Nanobody mutations against a bacterial DUF1844 domain-containing protein

Target, a DUF1844 domain-containing protein from Bacteria: MNETTTPEFDKHDQSLMMLALNLQTGALVQLGKLADPQSGQMRRDLEGARLSIDLLDMLKAKTKGNAHPEVAGLLSRAAMDLKLNYMDELKKERQEAAPAADAEAAPDPAPDPASDPASDEGGSPS

Starting nanobody, numbered sequentially from its first residue: QVQLVESGGGLVQVGGSLRLSCVVSGSVSVMLIMGWYRQAPGKRREMVADIYLDGDTYYAGSVKGRFTISRDNAKKTSYLQMNNVKPEDTGVYYCRLVILHEYWGQGTQVTVSS

This is the structural model for those sequences.
């Protein structure tokens, strides 16, 4: 029951906030929303962006009930905003592959491995 | 775990209608894209329809005007309404979910007979 008070923002809250901001910024670079610091160009690395967003989701889950409300809010907003940006980039990829919707430009990679109770993707809290 | 279960497949006559459903189970917070793909024997898997979280839809040219995709986020379900089916619509229909990574169902067979 902490919705009516603002608890003290301690050293771990500060570190968690900085980590979340670093992950968010890195994901924005990987989504092509900020310039790549090495090349100065806007580039997309959607796999890297997914990892950064996964880490934010993990931080949100593992710190639930144990982070300052401002940090918890940042984790939630950053993860959601990045996911929406990720969706936008998927739409742009579809548009850039305009010659064929599903024969040449459709996703061709092997599907992700089948859901596995030992796998952390998409379901198993730990 | 995230699991996708398709249903509603089966035999349908040319010109008929069929409605496919895909239910997502597991701990899923954001379903960015829900979609349907199909694979006929000896052919590559092809996109049929996608619906995005914001409601935007995208259809393969071969099904535009005949098929409609929709989603019910509260039930974690997508639907593919197939109208005026043709023999070339025969195949295994797979549900697809994008949270960040792709997840696929096991498929449901649709056979269109003349």
């Amino acid at each position: 029951m902490n919705e009516t008070t603002t608890p003290e923002f301690d050293k771990h809250d500060q570190s968690l906030m900085m980590l979340a901001l670093n992950l968010q910024t890195g994901a924005l670079v990987q989504l092509g929303k900020l310039a790549d610091p090495q090349s100065g160009q806007m580039r997309r690395d959607l796999e890297g962006a997914r990892l950064s967003i996964d880490l934010l989701d993990m931080l949100k889950a593992k710190t639930k009930g144990n982070a300052h409300p401002e940090v918890a809010g940042l984790l939630s907003r950053a993860a959601m905003d990045l996911k929406l940006n990720y969706m936008d980039e998927l739409k742009k990829e579809r548009q850039e592959a305009a010659p064929a919707a599903d024969a040449e430009a459709a996703p061709d990679p092997a599907p992700d491995p089948a859901s596995d109770p030992a796998s952390d993707e998409g379901g198993s809290p730990s | 775990q995230v699991q996708l279960v398709e249903s509603g497949g089966g035999l349908v006559q040319v010109g008929g209608s069929l409605r496919l459903s895909c239910v997502v189970s597991g701990s899923v917070s954001v379903m960015l894209i829900m979609g349907w793909y199909r694979q006929a024997p000896g052919k590559r898997r092809e996109m049929v329809a996608d619906i995005y979280l914001d409601g935007d839809t995208y259809y393969a040219g071969s099904v535009k005007g005949r098929f409609t995709i929709s989603r019910d986020n509260a039930k974690k379900t997508s639907y593919l309404q197939m109208n005026n089916v043709k023999p070339e619509d025969t195949g295994v229909y797979y549900c697809r979910l994008v949270i960040l990574h792709e997840y696929w169902g096991q498929g449901t067979q649709v056979t269109v007979s003349s």

Every structure and every ranking here comes from a prediction model's view of the interface; none of it was measured in a laboratory.

1. The first candidate carries the mutation Asp50 to Ser, at the start of the nanobody's CDR2. It ranks far lower than the starting design, which stays the running best. In the starting design, Asp50 forms a salt bridge with the target's Arg94. Serine is smaller and has no charge, so it cannot replace that ionic pairing. The model finds no dependable placement for this candidate, which leaves no new contacts to read. The likely reason for the drop is the loss of a negative charge facing an arginine.

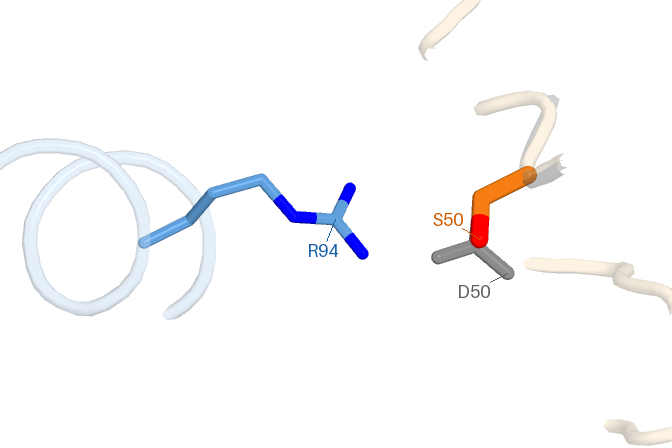
Close-up of Asp50 to Ser with the target's Arg94; the old side chain is gray, the new one orange and the target blue. Here and below, any dashes link polar atoms that lie close in one sampled model; the text counts only contacts that most of the models share.

2. The next mutation, Asp56 to Gln, lies further along CDR2. This candidate also ranks far lower, and the starting design remains the running best. Asp56 rests against the target's Lys91 and forms a salt bridge with it. Glutamine is polar and somewhat longer, but it is neutral. The prediction does not settle on a trustworthy pose, so whether glutamine keeps any hold on Lys91 is unknown. A plausible reading is that polarity alone does not make up for the missing negative charge beside this lysine.

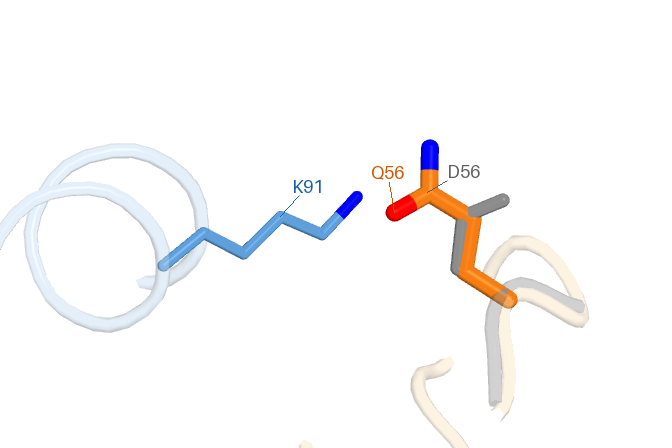
Close-up of Asp56 to Gln with the target's Lys91.

3. Here the mutation is Ser29 to Asp, in CDR1. The candidate ranks higher than the starting design and becomes the running best. Ser29 had only a marginal contact with the target's Lys83. In its place, Asp29 forms salt bridges with the target's Lys60 and Lys83, although it also comes near the target's Asp57, a like charge. The pose shifts as well, and the nanobody's Lys64 gains a salt bridge with the target's Asp102. The new negative charge probably helps because it meets two lysines, which may outweigh the nearby aspartate. How much the shifted pose contributes cannot be separated out.

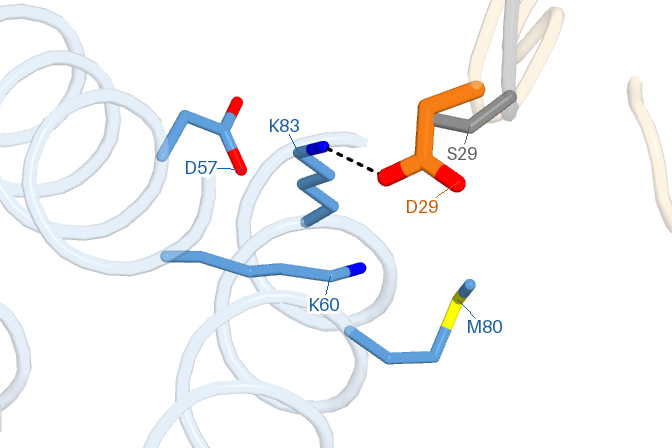
Close-up of Ser29 to Asp with the target's Asp57, Lys60, Met80 and Lys83.

4. With Asp29 now in place, the mutation Leu32 to Trp puts a much larger side chain in CDR1. The result ranks far lower than the running best, which does not change. Leu32 packs against the target's Lys83 and Met87, a small contact made by a compact, greasy side chain. Tryptophan is also largely nonpolar, but it is far bulkier and aromatic. No reliable pose emerges for the candidate. One possible explanation is that the space filled by leucine does not readily accept so large a group.

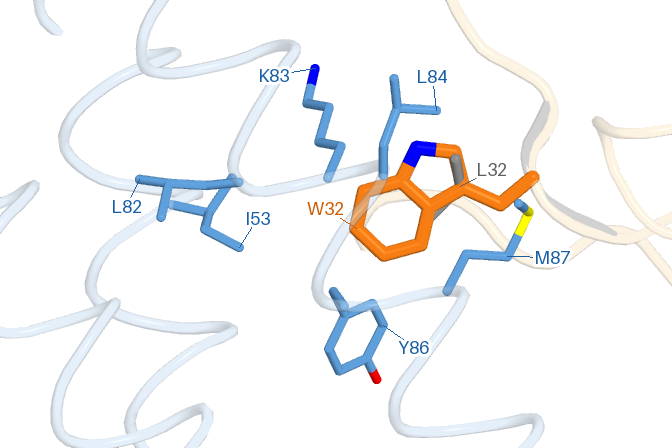
Close-up of Leu32 to Trp with the target's Ile53, Leu82, Lys83, Leu84, Tyr86 and Met87.

5. Gly55 to Tyr replaces the smallest residue in CDR2 with a large aromatic one. The candidate ranks lower than the running best, so Gly55 is kept. Neither glycine nor tyrosine makes a lasting contact with the target at this position. What changes is elsewhere: the pose shifts, and the salt bridge between the nanobody's Lys64 and the target's Asp102 disappears. The added bulk may disturb the arrangement without earning a contact of its own, but the contacts at position 55 do not show this directly.

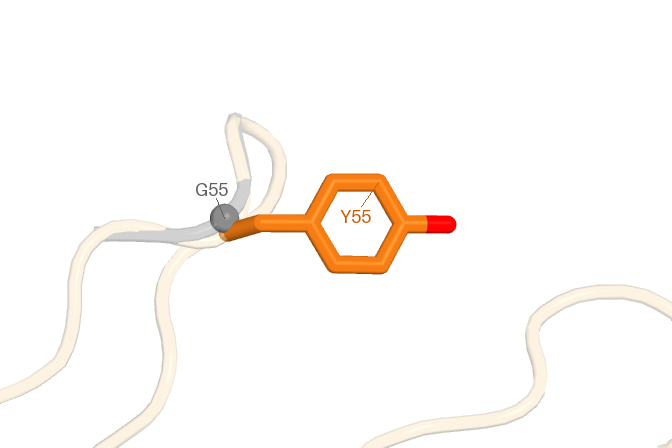
Close-up of Gly55 to Tyr; no target residue is close enough to be drawn.

6. The mutation Ile99 to Pro moves attention to CDR3. This candidate ranks higher and becomes the new running best, now carrying both Asp29 and Pro99. Ile99 has no settled contact with the target, and Pro99 only grazes the target's Lys83. The pose shifts, and the nanobody's Asp50 loses its packing against the target's Arg94. Nothing in these contacts accounts for the gain: the visible changes are one faint touch added and one packing contact lost. The improvement is best taken as a computed result without a clear cause.

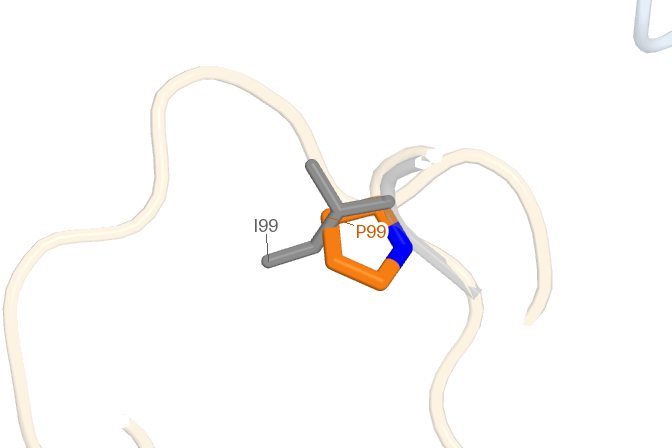
Close-up of Ile99 to Pro; no target residue is close enough to be drawn.

7. The same CDR3 position is tried again with Pro99 to Gly. This candidate ranks about level with the running best, and Pro99 is retained. Proline's slight touch on the target's Lys83 gives way to an equally slight one between Gly99 and the target's Tyr86, in a different overall pose. Proline and glycine differ sharply in backbone freedom, yet the ranking hardly separates them. That makes it unlikely that proline's stiffness alone explains the previous gain. Position 99 appears to have little direct grip on the target with either residue.

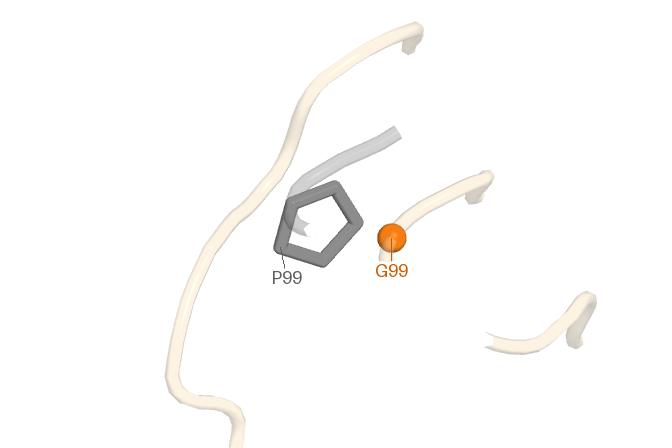
Close-up of Pro99 to Gly; no target residue is close enough to be drawn.

8. In CDR2, Tyr52 to Ser trims a large aromatic side chain down to a small polar one. The candidate ranks far lower, and the running best keeps Tyr52. That tyrosine packs against the target's Met87 and Lys91 and also hydrogen-bonds to the target's Arg94. Serine can still form hydrogen bonds, but it offers very little surface for packing. The model gives no pose firm enough to interpret. The probable cost is the broad contact that tyrosine makes across this part of the target.

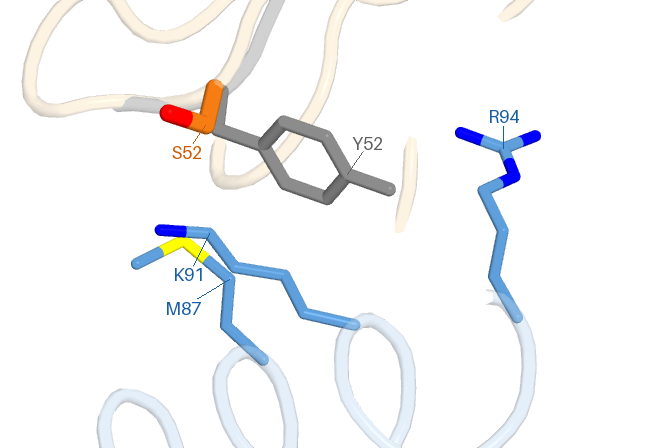
Close-up of Tyr52 to Ser with the target's Met87, Lys91 and Arg94.

9. Leu100 to Tyr changes a CDR3 leucine into a larger aromatic residue with a polar hydroxyl. It ranks lower than the running best, which therefore keeps Leu100. The leucine packs against four target residues: Arg50, Ile53, Asp54 and Tyr86. Tyr100 holds no steady contact with any of them. The pose shifts too, and the neighboring His101 of the nanobody loses both its hydrogen bond to the target's Asp54 and its packing there. Tyrosine's extra size and polarity may suit this site poorly, since the change costs contacts at two adjacent nanobody positions.

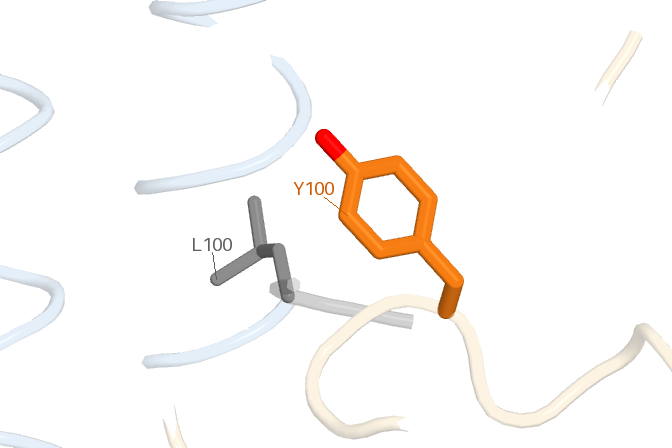
Close-up of Leu100 to Tyr; no target residue is close enough to be drawn.

10. Leu53 to Trp enlarges a nonpolar side chain in CDR2. The candidate ranks far lower, leaving the running best unchanged. Leu53 packs against the target's Met87, a contact between two nonpolar side chains. Tryptophan might be expected to extend that greasy contact, but the prediction yields no arrangement it can stand behind. Excess bulk is a reasonable suspect, because the nonpolar character is largely preserved while the size rises sharply.

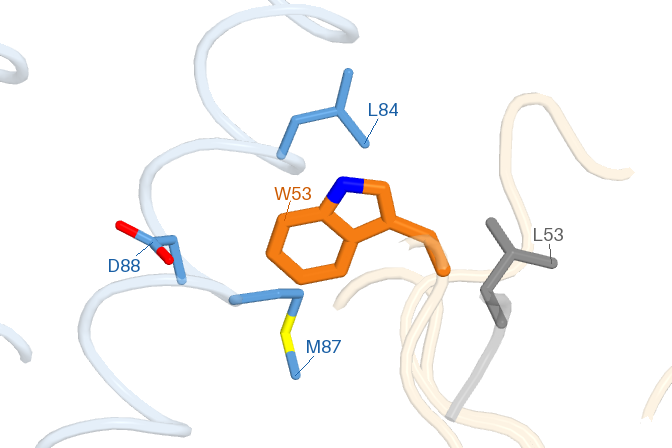
Close-up of Leu53 to Trp with the target's Leu84, Met87 and Asp88.

11. Leu32 to Asn returns to the CDR1 position where tryptophan was tried, this time with a polar side chain closer to leucine in size. The outcome ranks far lower than the running best, and Leu32 stays. Leucine's packing on the target's Lys83 and Met87 relies on a nonpolar surface, which asparagine's amide largely gives up. Again the pose is too uncertain to show what the new residue touches. Here the likely problem is polarity rather than bulk.

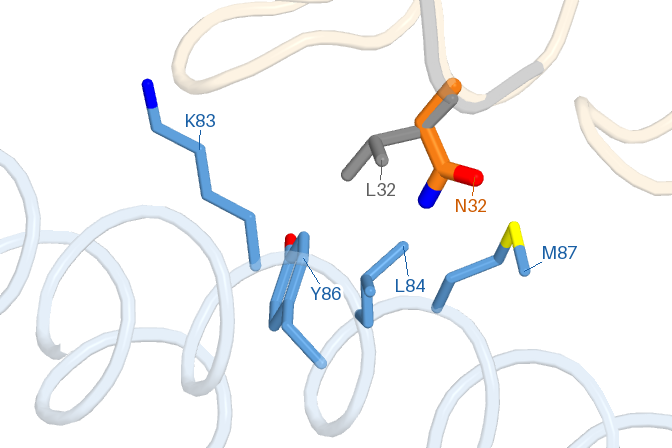
Close-up of Leu32 to Asn with the target's Lys83, Leu84, Tyr86 and Met87.

12. Tyr52 to Arg gives CDR2 a long, positively charged side chain in place of the aromatic ring. Ranking far lower, this candidate leaves the running best as it was. Tyr52 packs on the target's Met87 and Lys91 and hydrogen-bonds to its Arg94. Arginine has length and can form hydrogen bonds, but it brings a positive charge to a neighborhood that already holds a lysine and an arginine. Like-charge repulsion probably adds to the loss of the aromatic ring, though no dependable pose is available to confirm it.

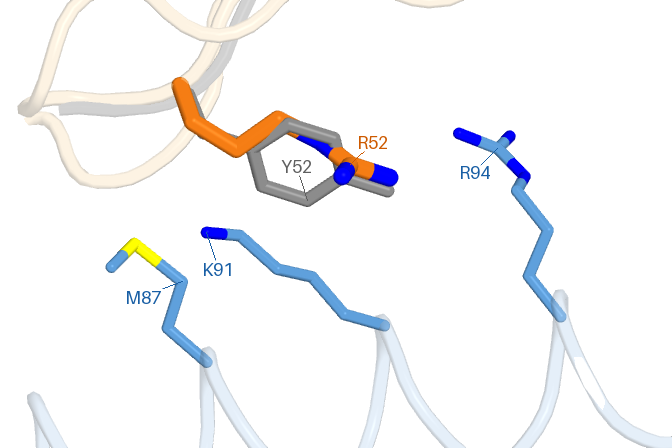
Close-up of Tyr52 to Arg with the target's Met87, Lys91 and Arg94.

13. Asp54 to Leu swaps a charged CDR2 residue for a nonpolar one of similar size. The candidate ranks far lower, so Asp54 remains in the running best. Asp54 forms a salt bridge with the target's Lys91 while sitting near the target's Asp88, which carries the same charge. Leucine would remove that unfavorable proximity, but it would also remove the salt bridge. The model does not commit to a pose. The ranking suggests that pairing with the lysine matters more than relief from the aspartate.

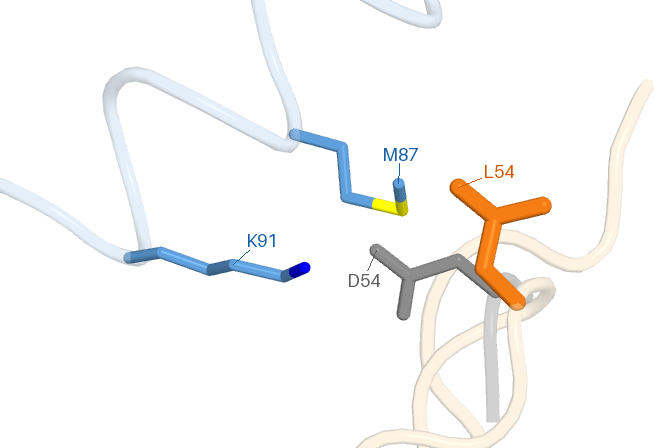
Close-up of Asp54 to Leu with the target's Met87 and Lys91.

14. Leu32 to Phe is a third variation at this CDR1 position, nonpolar like leucine and smaller than tryptophan. It too ranks far lower than the running best, and Leu32 is kept. The leucine's contacts are the same as before, with the target's Lys83 and Met87. Phenylalanine preserves the greasy character but adds a flat aromatic ring, and the prediction offers no pose to rely on. Taken with the tryptophan result, this hints that the site has limited tolerance for aromatic bulk.

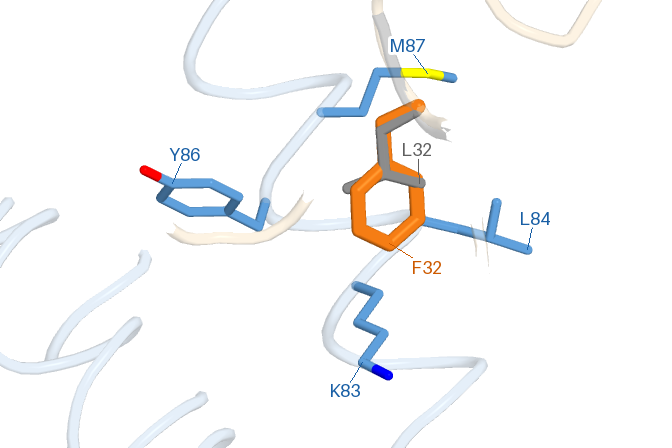
Close-up of Leu32 to Phe with the target's Lys83, Leu84, Tyr86 and Met87.

15. Asp56 to Leu revisits the CDR2 position where glutamine was tried, now with a nonpolar side chain. The candidate ranks far lower, and the running best retains Asp56. This time some contact can be read: Leu56 still packs against the target's Lys91, but the salt bridge is gone and the pose shifts. Packing on the lysine is evidently not enough to hold the ranking. Along with the glutamine result, this points to the negative charge as the feature that matters here.

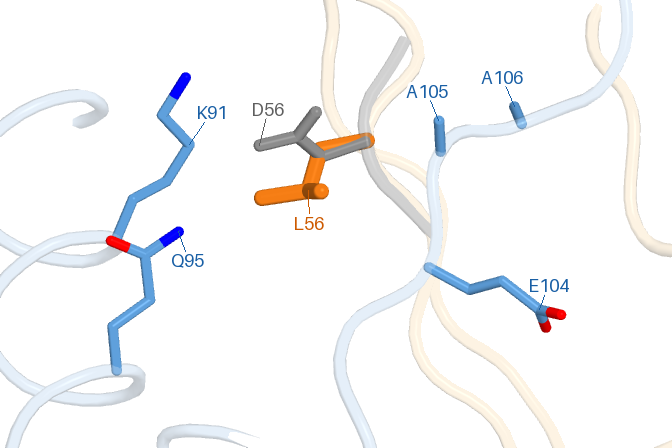
Close-up of Asp56 to Leu with the target's Lys91, Gln95, Glu104, Ala105 and Ala106.

16. Asp29 to Asn tests the CDR1 aspartate with a side chain of nearly the same size but no charge. It ranks lower than the running best, which keeps Asp29. The aspartate's salt bridges with the target's Lys60 and Lys83 vanish, as does its closeness to the target's Asp57. Asn29 makes no lasting contact, and the pose shifts. Because size barely changes, the result supports the inference that charge, more than shape, is what makes aspartate useful at this position.

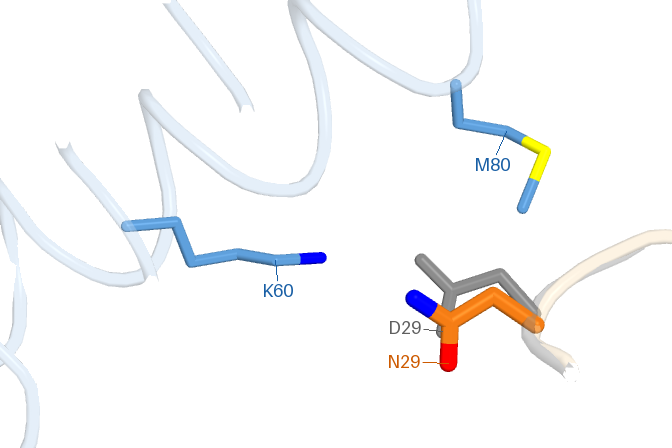
Close-up of Asp29 to Asn with the target's Lys60 and Met80.

The overall best design is the starting nanobody with two mutations, Ser29 to Asp and Ile99 to Pro. It ranks far higher than the starting design, and the model is moderately confident in its interface.

Final nanobody: QVQLVESGGGLVQVGGSLRLSCVVSGSVDVMLIMGWYRQAPGKRREMVADIYLDGDTYYAGSVKGRFTISRDNAKKTSYLQMNNVKPEDTGVYYCRLVPLHEYWGQGTQVTVSS

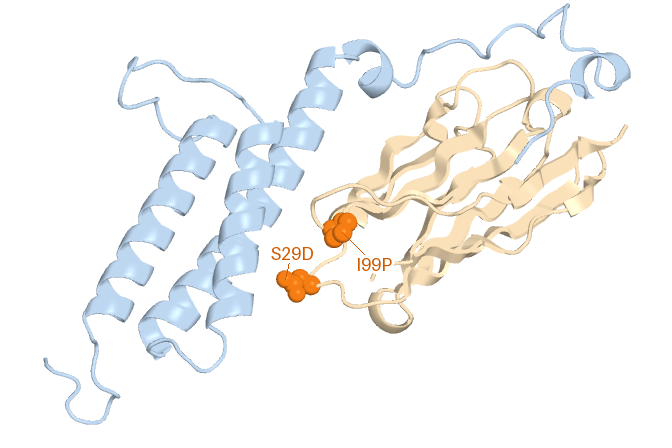
The whole final complex, with the target in pale blue, the nanobody in pale orange and the side chains that differ from the start shown as orange spheres.

What this target wants from a binder, as far as the predictions go, is negative charge set around a few compact nonpolar contacts. The target presents Lys60, Lys83, Lys91 and Arg94, and the predictions favor nanobody aspartates facing them: Asp29 toward Lys60 and Lys83, Asp50 toward Arg94, and Asp54 and Asp56 toward Lys91. Neutral replacements rank lower at all four positions, whether polar or, at 54 and 56, nonpolar.

Between these charges, Leu32 and Leu53 meet Met87, and Leu100 packs around Ile53 and Tyr86. The predictions favor keeping these leucines. Aromatic replacements rank lower at all three, and a polar one fails at position 32. Tyr52 is the exception that favors an aromatic ring, as it combines packing with a hydrogen bond; neither a small polar residue nor a positively charged one replaces it.

Gly55 is best left small, on the evidence of a single bulky replacement. At position 99, proline ranks above isoleucine and about level with glycine, so the case is for moving away from isoleucine rather than for proline in particular, and the contacts do not say why. The things to avoid are neutralizing the aspartates, adding positive charge near Lys91 and Arg94, and forcing large rings into the places the leucines fill.